# Fitting a nanobody to the surface of Flavobacterium TonB

The surface that this nanobody covered on TonB, an energy transducer from Flavobacterium, comprised one face of a helix, a neighbouring β-strand and the loops that followed them. It offered a mixture of nonpolar side chains, charged groups and exposed backbone.

Target sequence: MKTKPQQNYKAIILFILLLAFNNKGFSQESKENSNLKKWEDVEVKPEFPGGIEEFHKFVAYNFRTSETEPSGEIIGKFIIETDGSLSNIEIIKNEVGPISGKELIHVLKLAPNWTPGSNHAKPVRVLFSSLPITIKTPQKG

Starting nanobody: EVQLVESGGGLVQTGDSLRLSCAASGSIDSRDAMAWFRQAPGKQRELVARVYNANFEMYADFAKVRFTISRDTAKQTVYLQMSSLRPEDTAVYYCAVQKGSTDYWGQGTQVTVSS

Structure prediction before any mutation:
Amino acid sequence: MKTKPQQNYKAIILFILLLAFNNKGFSQESKENSNLKKWEDVEVKPEFPGGIEEFHKFVAYNFRTSETEPSGEIIGKFIIETDGSLSNIEIIKNEVGPISGKELIHVLKLAPNWTPGSNHAKPVRVLFSSLPITIKTPQKG
Amino acid sequence: EVQLVESGGGLVQTGDSLRLSCAASGSIDSRDAMAWFRQAPGKQRELVARVYNANFEMYADFAKVRFTISRDTAKQTVYLQMSSLRPEDTAVYYCAVQKGSTDYWGQGTQVTVSS
């Protein structure tokens, strides 16, 4: 006489359906990540309005220097998205301090949209892997 | 009107150091950028380094280890200390001041690095 696993069968079927639903979300997330390119691998480079020199001016003009932190280098990195916005803004080196690190992140969040990079006429996400700045704290005379 | 006078260029050998100077006449606000650019034969002019105020500096990748920009705000003078010079550093070096939307340029100073 066979046991009746009727309730277990229904729970298993419902659980399988939930897993199938979740797989669509993972697949879509995987496609977005595969679209990220290193700068050197991009056919048409992203461009800040007016070019890279205008980007450097933008950062420097908007950066408020701390008077209490030591001199040194800060290096940021970020992703230029397919809509030209900046994302994943990180500080990867900080010799200066937390105030200046937060300031660099804040300034980068103010950036106007870039023209996105593209490969074969299709927009791609591009890693801007290193934005180094050097801050020198004024010495009291 | 801002006028810029570069000095300190010359012929040096690989591995030498050289210091460029650029004095600005006319009124410059500390917020105006002072910069060094260079142009090698047959190439486009490229940024070497830029300084805002006296203390916010940005360098091209080729320059950040070997070159140092500095600014004396009182003298309205920008300097470029170059070390470990290589033949590929051979170029005319231009001083620049960015005042608002207007860029002012010096006439340039030649740096030649022999093998």

Residues are numbered sequentially along each chain, without an antibody numbering scheme. Every effect on binding described here came from a calculation on a modelled structure, and neither structures nor effects were measured.

At the start, most contacts came from the binder's second complementarity-determining region, CDR2. Binder F56 lay between helix and strand, against target V59, A60, F63, I133 and I135. Binder N55 and E57 formed backbone hydrogen bonds with target K136 and T134, respectively. Along the helix, binder Y52 rested on target K57 and A60, binder M58 met target H56, and binder Q98 in CDR3 hydrogen-bonded to target K57.

Each step made substitutions in the best binder so far, called the parent, and only a variant that ranked higher replaced it.

## Step 1: F56M

The CDR2 substitution F56M was predicted to weaken binding. Methionine still reached target A60, F63, I133 and I135, but lost the contact with V59. Both side chains are nonpolar, so the difference probably lay in shape, with a flexible chain filling the site less well than a flat ring. F56 was retained.

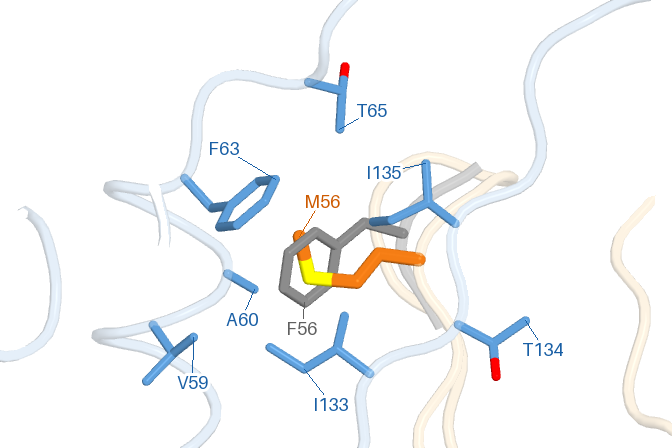
F56M beside target V59, A60, F63, I133 and I135, with the old side chain gray, the new one orange and the target's residues blue. The close-ups each come from a single predicted structure, whose polar contacts are dashed; some don't hold up in repeat predictions, and the text doesn't count them.

## Step 2: D29S

With D29S in CDR1, the design ranked about level with the parent. Neither aspartate nor serine made a lasting contact with the target, which may explain why removing the charge mattered so little. The substitution was not kept.

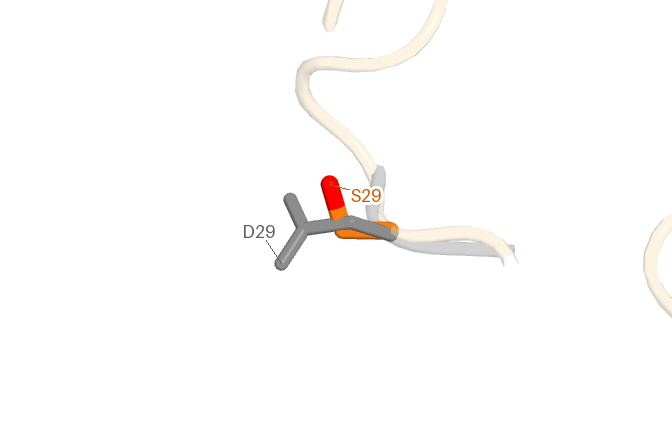
D29S, with no target residue near enough to be drawn.

## Step 3: R50T and D103E

Pairing R50T in CDR2 with D103E in CDR3 gave a variant that ranked lower. Binder R50 had only grazed target E53 and H56, but the shorter threonine made no stable contact, and the binder shifted on the target. Binder position 103 had no steady partner with either acid. Losing a long, positive side chain near target E53 was a plausible cause, although the two effects could not be separated. The parent stood.

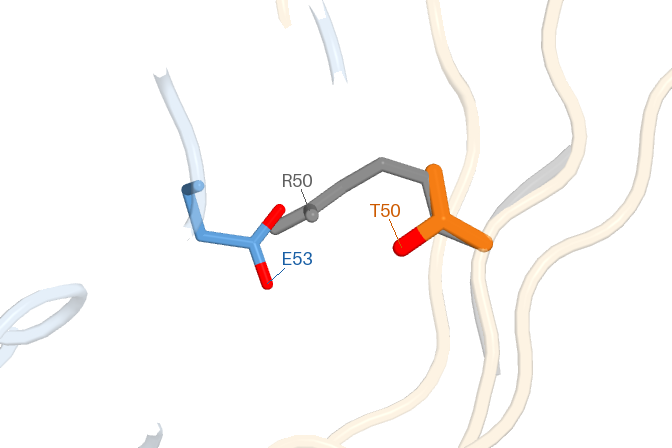
R50T near target E53, with the old binder laid onto the new pose.

## Step 4: E57L

E57L, in CDR2, was predicted to strengthen binding. Leucine preserved the backbone hydrogen bond with target T134 and the packing against T134 and K136, while giving up glutamate's salt bridge to K136. Binder Y59 also came to rest on target T134.

An exposed salt bridge often contributes little, because both charges are already well solvated by water. Leucine may have been a better partner for the threonine methyl group and the hydrocarbon stem of the lysine. This variant became the parent.

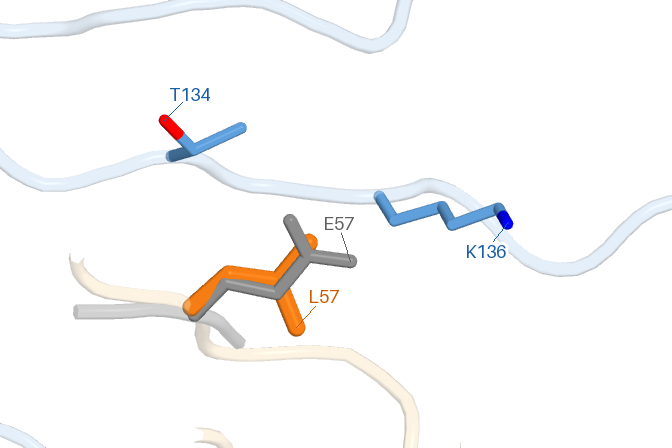
E57L beside target T134 and K136.

## Step 5: F56M

Made in the parent carrying L57, F56M ranked far lower. This time methionine touched the same target residues as phenylalanine, but binder Y59 lost its contact with target T134. Binder D103 also ceased to lie near the like-charged target E53, which would hardly explain a penalty. The ring may have helped to seat neighbouring CDR2 residues, and it stayed.

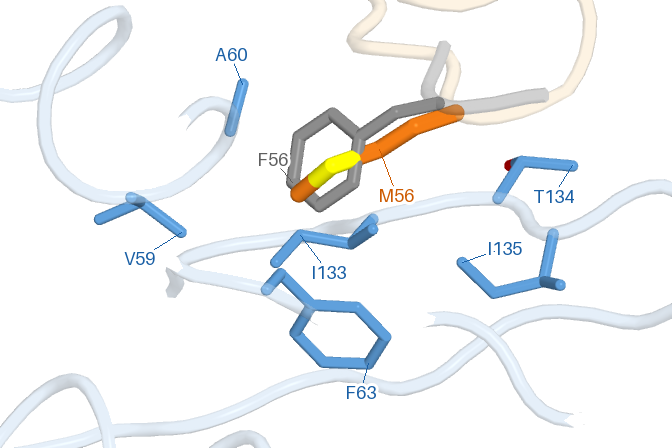
F56M among target V59, A60, F63, I133, T134 and I135.

## Step 6: Y52L and F56W

Together, the CDR2 substitutions Y52L and F56W were predicted to weaken binding greatly. In the parent, Y52 had covered target K57 and A60, and F56 had occupied the nonpolar patch. The variant could not be placed reliably, so its contacts were unknown. Tryptophan may have been too bulky, or leucine a poor replacement for the tyrosine ring. Neither was carried forward.

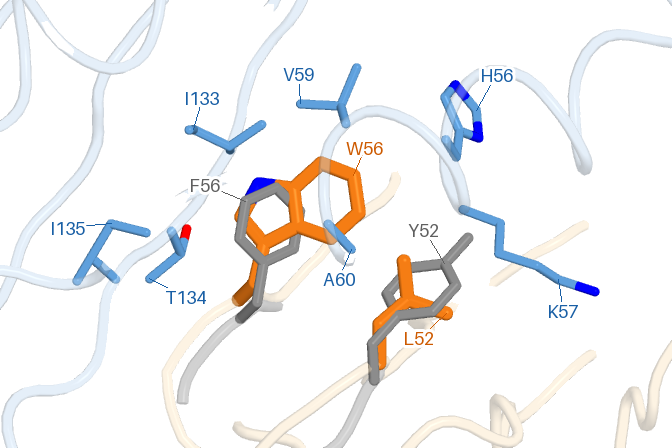
Y52L and F56W near target H56, K57, V59, A60, I133 and I135, with the variant laid onto the earlier design's pose.

## Step 7: Q98D

Q98D in CDR3 left predicted binding essentially unchanged. In this parent, glutamine only brushed target E53 and K57. Aspartate packed against K57 and formed a salt bridge with it, while binder Y52 gained contact with target Y61. However, the new negative charge also lay close to target E53 and E54, so attraction and repulsion may have cancelled. The parent kept Q98.

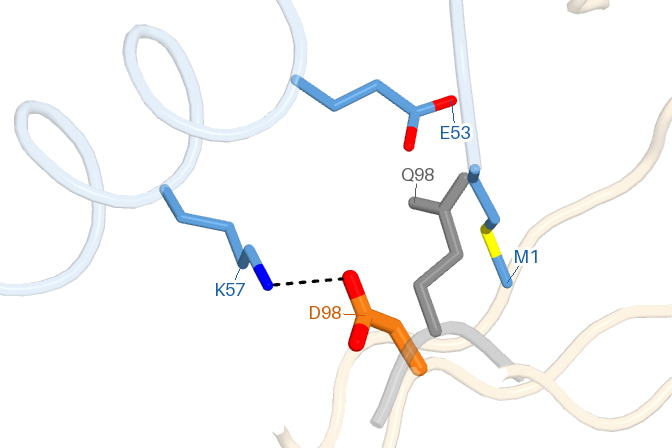
Q98D with target M1, E53 and K57.

## Step 8: R31M and D103A

The variant combining R31M in CDR1 and D103A in CDR3 ranked lower. Methionine lay against target Y61, as arginine had, and added a hydrogen bond to it through the backbone. Alanine removed a negative charge from the vicinity of target E53. Both changes looked harmless or helpful, so the contacts did not account for the result. The pair was discarded.

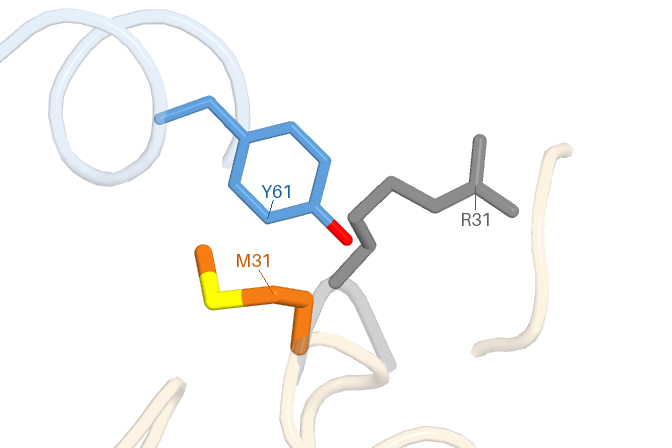
R31M beside target Y61.

## Step 9: D32Y and R50K

Introducing D32Y in CDR1 with R50K in CDR2 made no appreciable difference to the ranking. Binder position 32 had no steady contact before or after. Lysine exchanged arginine's hydrogen bond to target H56 for a salt bridge with target E53. Binder Y52 gained a hydrogen bond to that glutamate, binder D103 no longer lay near it, and binder N55 reached target T65. Another long, positive residue thus seemed acceptable at position 50, at least in this pairing, but the parent was retained.

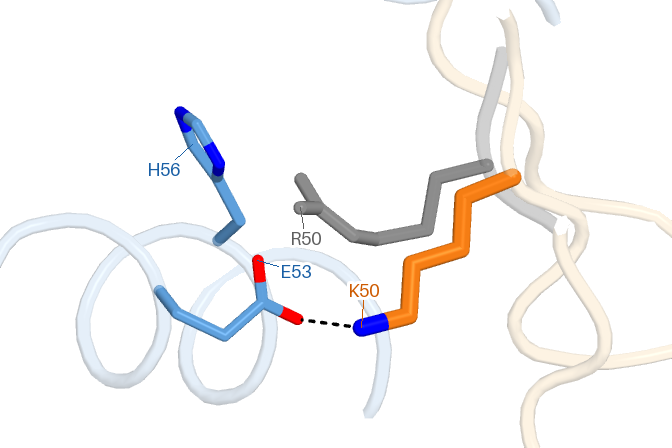
R50K near target E53 and H56.

## Step 10: G100P

The CDR3 substitution G100P ranked about the same as the parent. Glycine's backbone hydrogen bond to target K57 gave way to packing of the proline ring against target Y61, and binder D103 was no longer close to target E53. The gains and losses apparently balanced, and G100 remained.

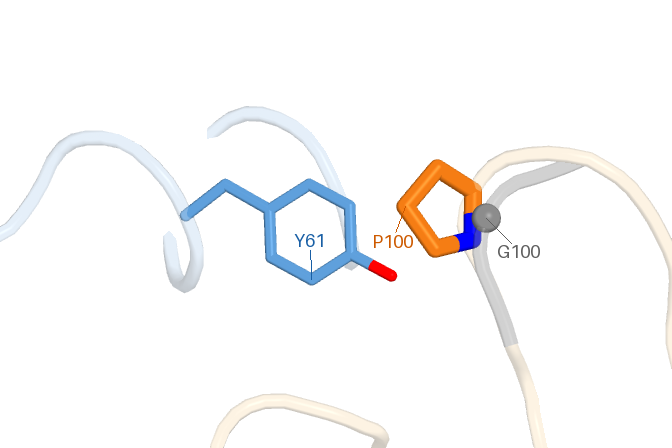
G100P near target Y61, with the old binder laid onto the new pose.

## Step 11: R50Y

R50Y, made alone in CDR2, was predicted to weaken binding sharply. Arginine had hydrogen-bonded to target H56, whereas the tyrosine variant had no dependable placement from which to read contacts. Taken with the threonine and lysine variants, this suggested a preference for a flexible, positive side chain near target E53. The parent kept R50.

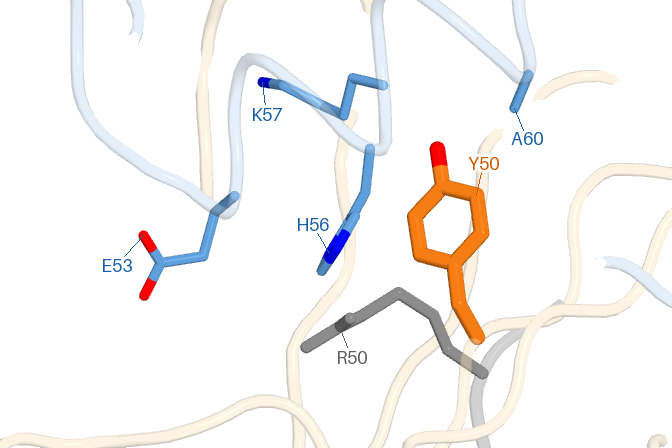
R50Y with target E53, H56, K57 and A60.

## Step 12: A33P

With A33P in CDR1, the design ranked higher. Alanine had made no persistent contact, but proline rested against target K57, and binder N55 gained contact with target T65. Proline adds nonpolar surface and restricts the backbone, so it may have helped through direct packing, by steadying the loop, or both. A33P joined E57L in the parent.

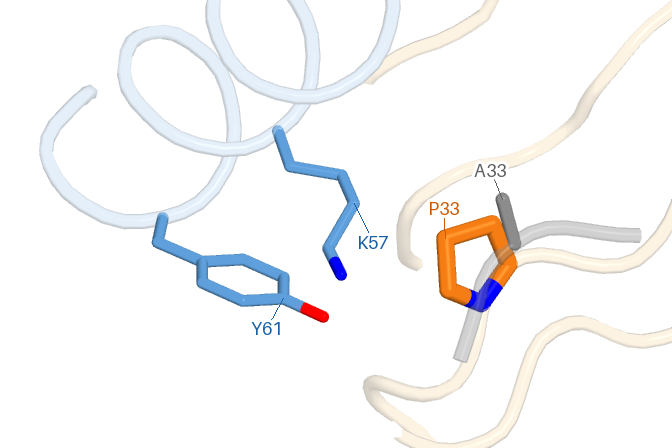
A33P beside target K57 and Y61.

## Step 13: L57A

Shortening the CDR2 leucine through L57A gave a design that ranked far lower. Leucine had packed against target T134 and K136 while its backbone bonded to T134. The model of the alanine variant was too uncertain to show what survived. Since alanine can form the same backbone bond, the missing side-chain bulk was the likelier cause. L57 stayed.

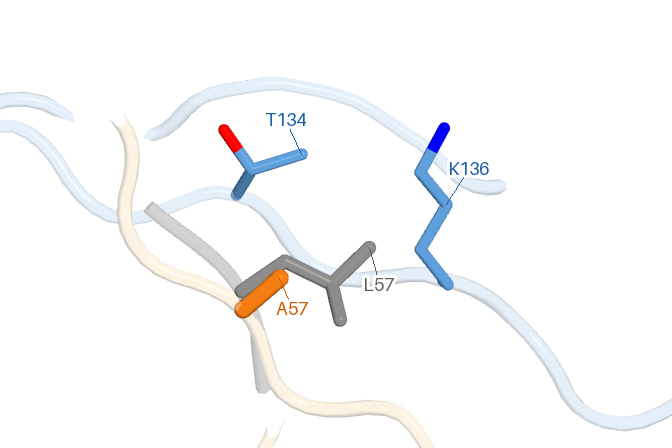
L57A beside target T134 and K136.

## Step 14: N55R and Q98N

N55R in CDR2 and Q98N in CDR3 were jointly predicted to strengthen binding. Arginine kept asparagine's packing against target T65 and P138 and its backbone pairing with K136, although a further hydrogen bond to the K136 backbone was lost. It added hydrogen bonds to target T65 and the backbone of S66, and a salt bridge with target E67.

On the helix, binder Q98 had only skimmed target E54 and K57. N98 hydrogen-bonded to that lysine, as did the backbone of binder G100. Arginine's reach into the loop and the neutral amide's fit beside the helix could each have contributed, and both substitutions entered the parent.

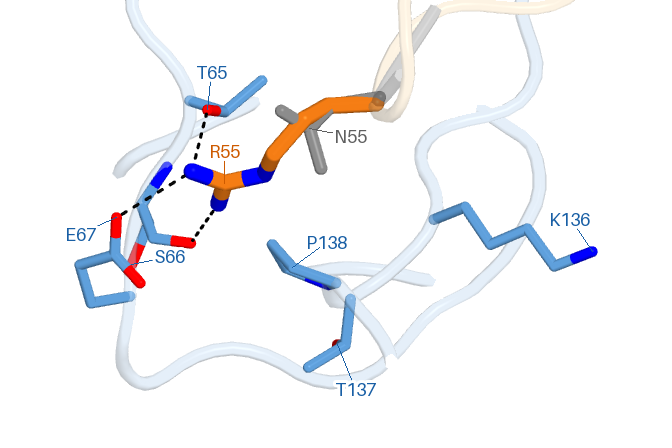
N55R among target T65, S66, E67, K136 and P138.

## Step 15: L57A

In the new parent, L57A was predicted to weaken binding severely. Here the contacts could be read: alanine kept the backbone hydrogen bond with target T134 but lost the packing against T134 and K136. The bond from binder G100 to target K57 also disappeared. This supported the inference that the backbone pairing needed a substantial side chain packed beside it, and leucine was retained.

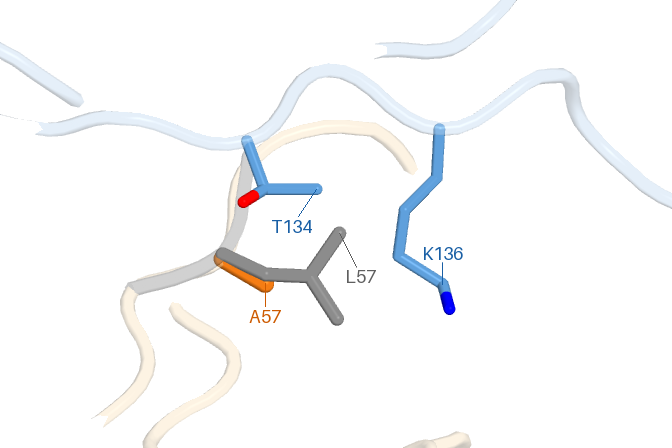
L57A with target T134 and K136.

## Step 16: F56I

The CDR2 variant F56I ranked lower than the parent. Isoleucine touched target A60 and F63 but no longer reached V59, I133 or I135. A new hydrogen bond from binder Y52 to target H56, and packing of binder R55 against target K136, did not compensate. The shorter, β-branched side chain seemed unable to span helix and strand, and it was not adopted.

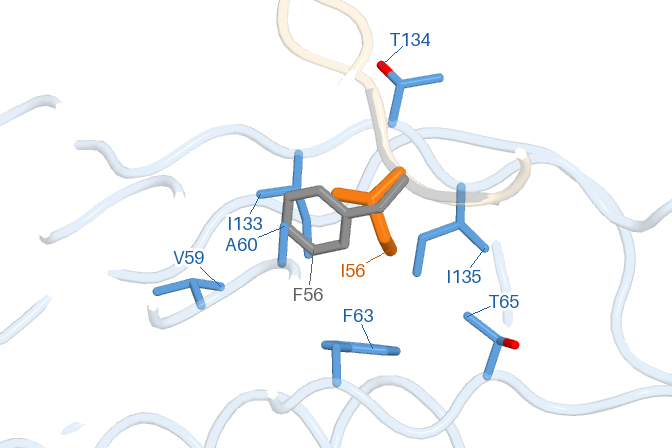
F56I among target V59, A60, F63, I133 and I135.

## Step 17: M58L and S101R

When M58L in CDR2 was combined with S101R in CDR3, the design ranked far lower. Leucine kept methionine's contact with target H56 and added target L131, while binder position 101 made no steady contact in either form. Binder R55 gained packing against target K136, but K64 in the binder's framework lost its packing against target E73. These modest changes did not readily explain so large a drop or identify the substitution responsible. Both were rejected.

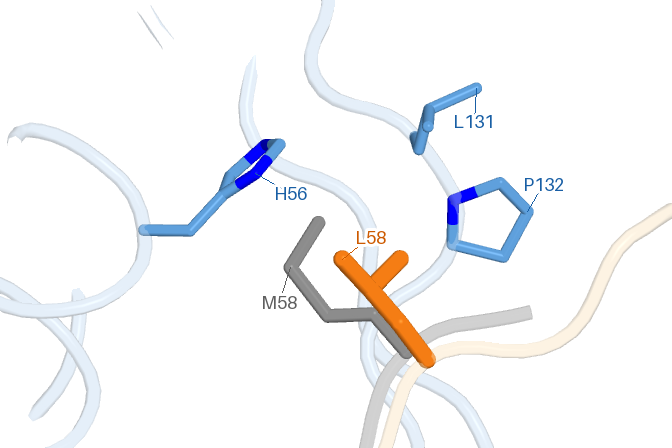
M58L near target H56, L131 and P132.

## Step 18: R55G

R55G in CDR2 was predicted to weaken binding by a wide margin. Glycine preserved only the backbone pairing with target K136, losing the contacts with target T65, S66, E67 and P138. Binder Y52 also lost its hydrogen bond to target E53. The arginine side chain therefore appeared important, although glycine's flexibility may have added to the cost, and this comparison did not test arginine against asparagine. R55 was kept.

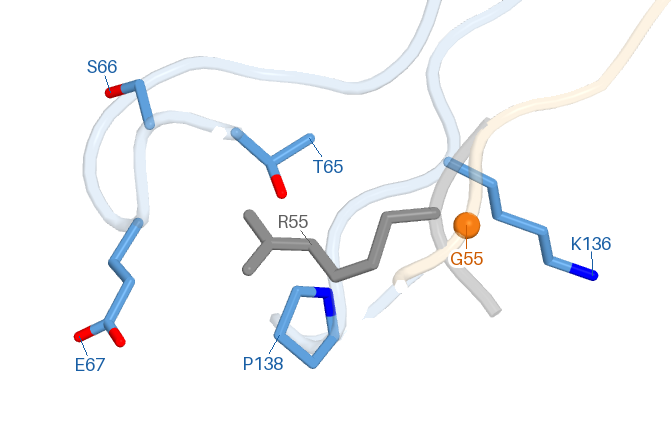
R55G with target T65, S66, E67, K136 and P138.

## The resulting design

The best design was the one from step 14, carrying A33P, N55R, E57L and Q98N. It ranked far higher than the starting nanobody, and its interface was predicted with confidence.

Final nanobody: EVQLVESGGGLVQTGDSLRLSCAASGSIDSRDPMAWFRQAPGKQRELVARVYNARFLMYADFAKVRFTISRDTAKQTVYLQMSSLRPEDTAVYYCAVNKGSTDYWGQGTQVTVSS

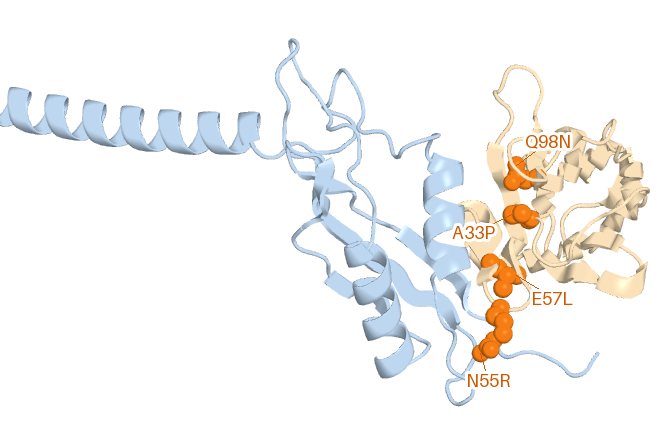
The whole final complex, with the target pale blue, the binder pale orange and the side chains that differ from the start shown as orange spheres.

## What the predictions favored on this target

The modelled interface rested mainly on binder positions 55 to 57 in CDR2. At 56, the predictions favored phenylalanine, whose ring bridged the nonpolar residues of the target's helix and strand. At 57, they favored leucine's nonpolar bulk against target T134 and K136, even at the expense of a salt bridge. At 55, the best design used a long, positive hydrogen-bond donor to reach the target loop from T65 to E67.

Around this core, the predictions favored proline at binder position 33, against target K57, and a flexible, positive residue at 50, near target E53. A neutral amide at binder position 98 was compatible with the helix's mixed charges, whereas an acid brought no gain. Binder R31, Y52 and M58 were changed only in pairs that ranked lower, so the case for keeping each was less certain.

The changes to avoid were methionine or isoleucine at binder position 56, tryptophan there together with leucine at 52, tyrosine at 50, and very small residues at 55 or 57. At those last two positions, backbone hydrogen bonds could survive while predicted binding fell steeply, suggesting that this surface needed backbone pairing and side-chain contact together.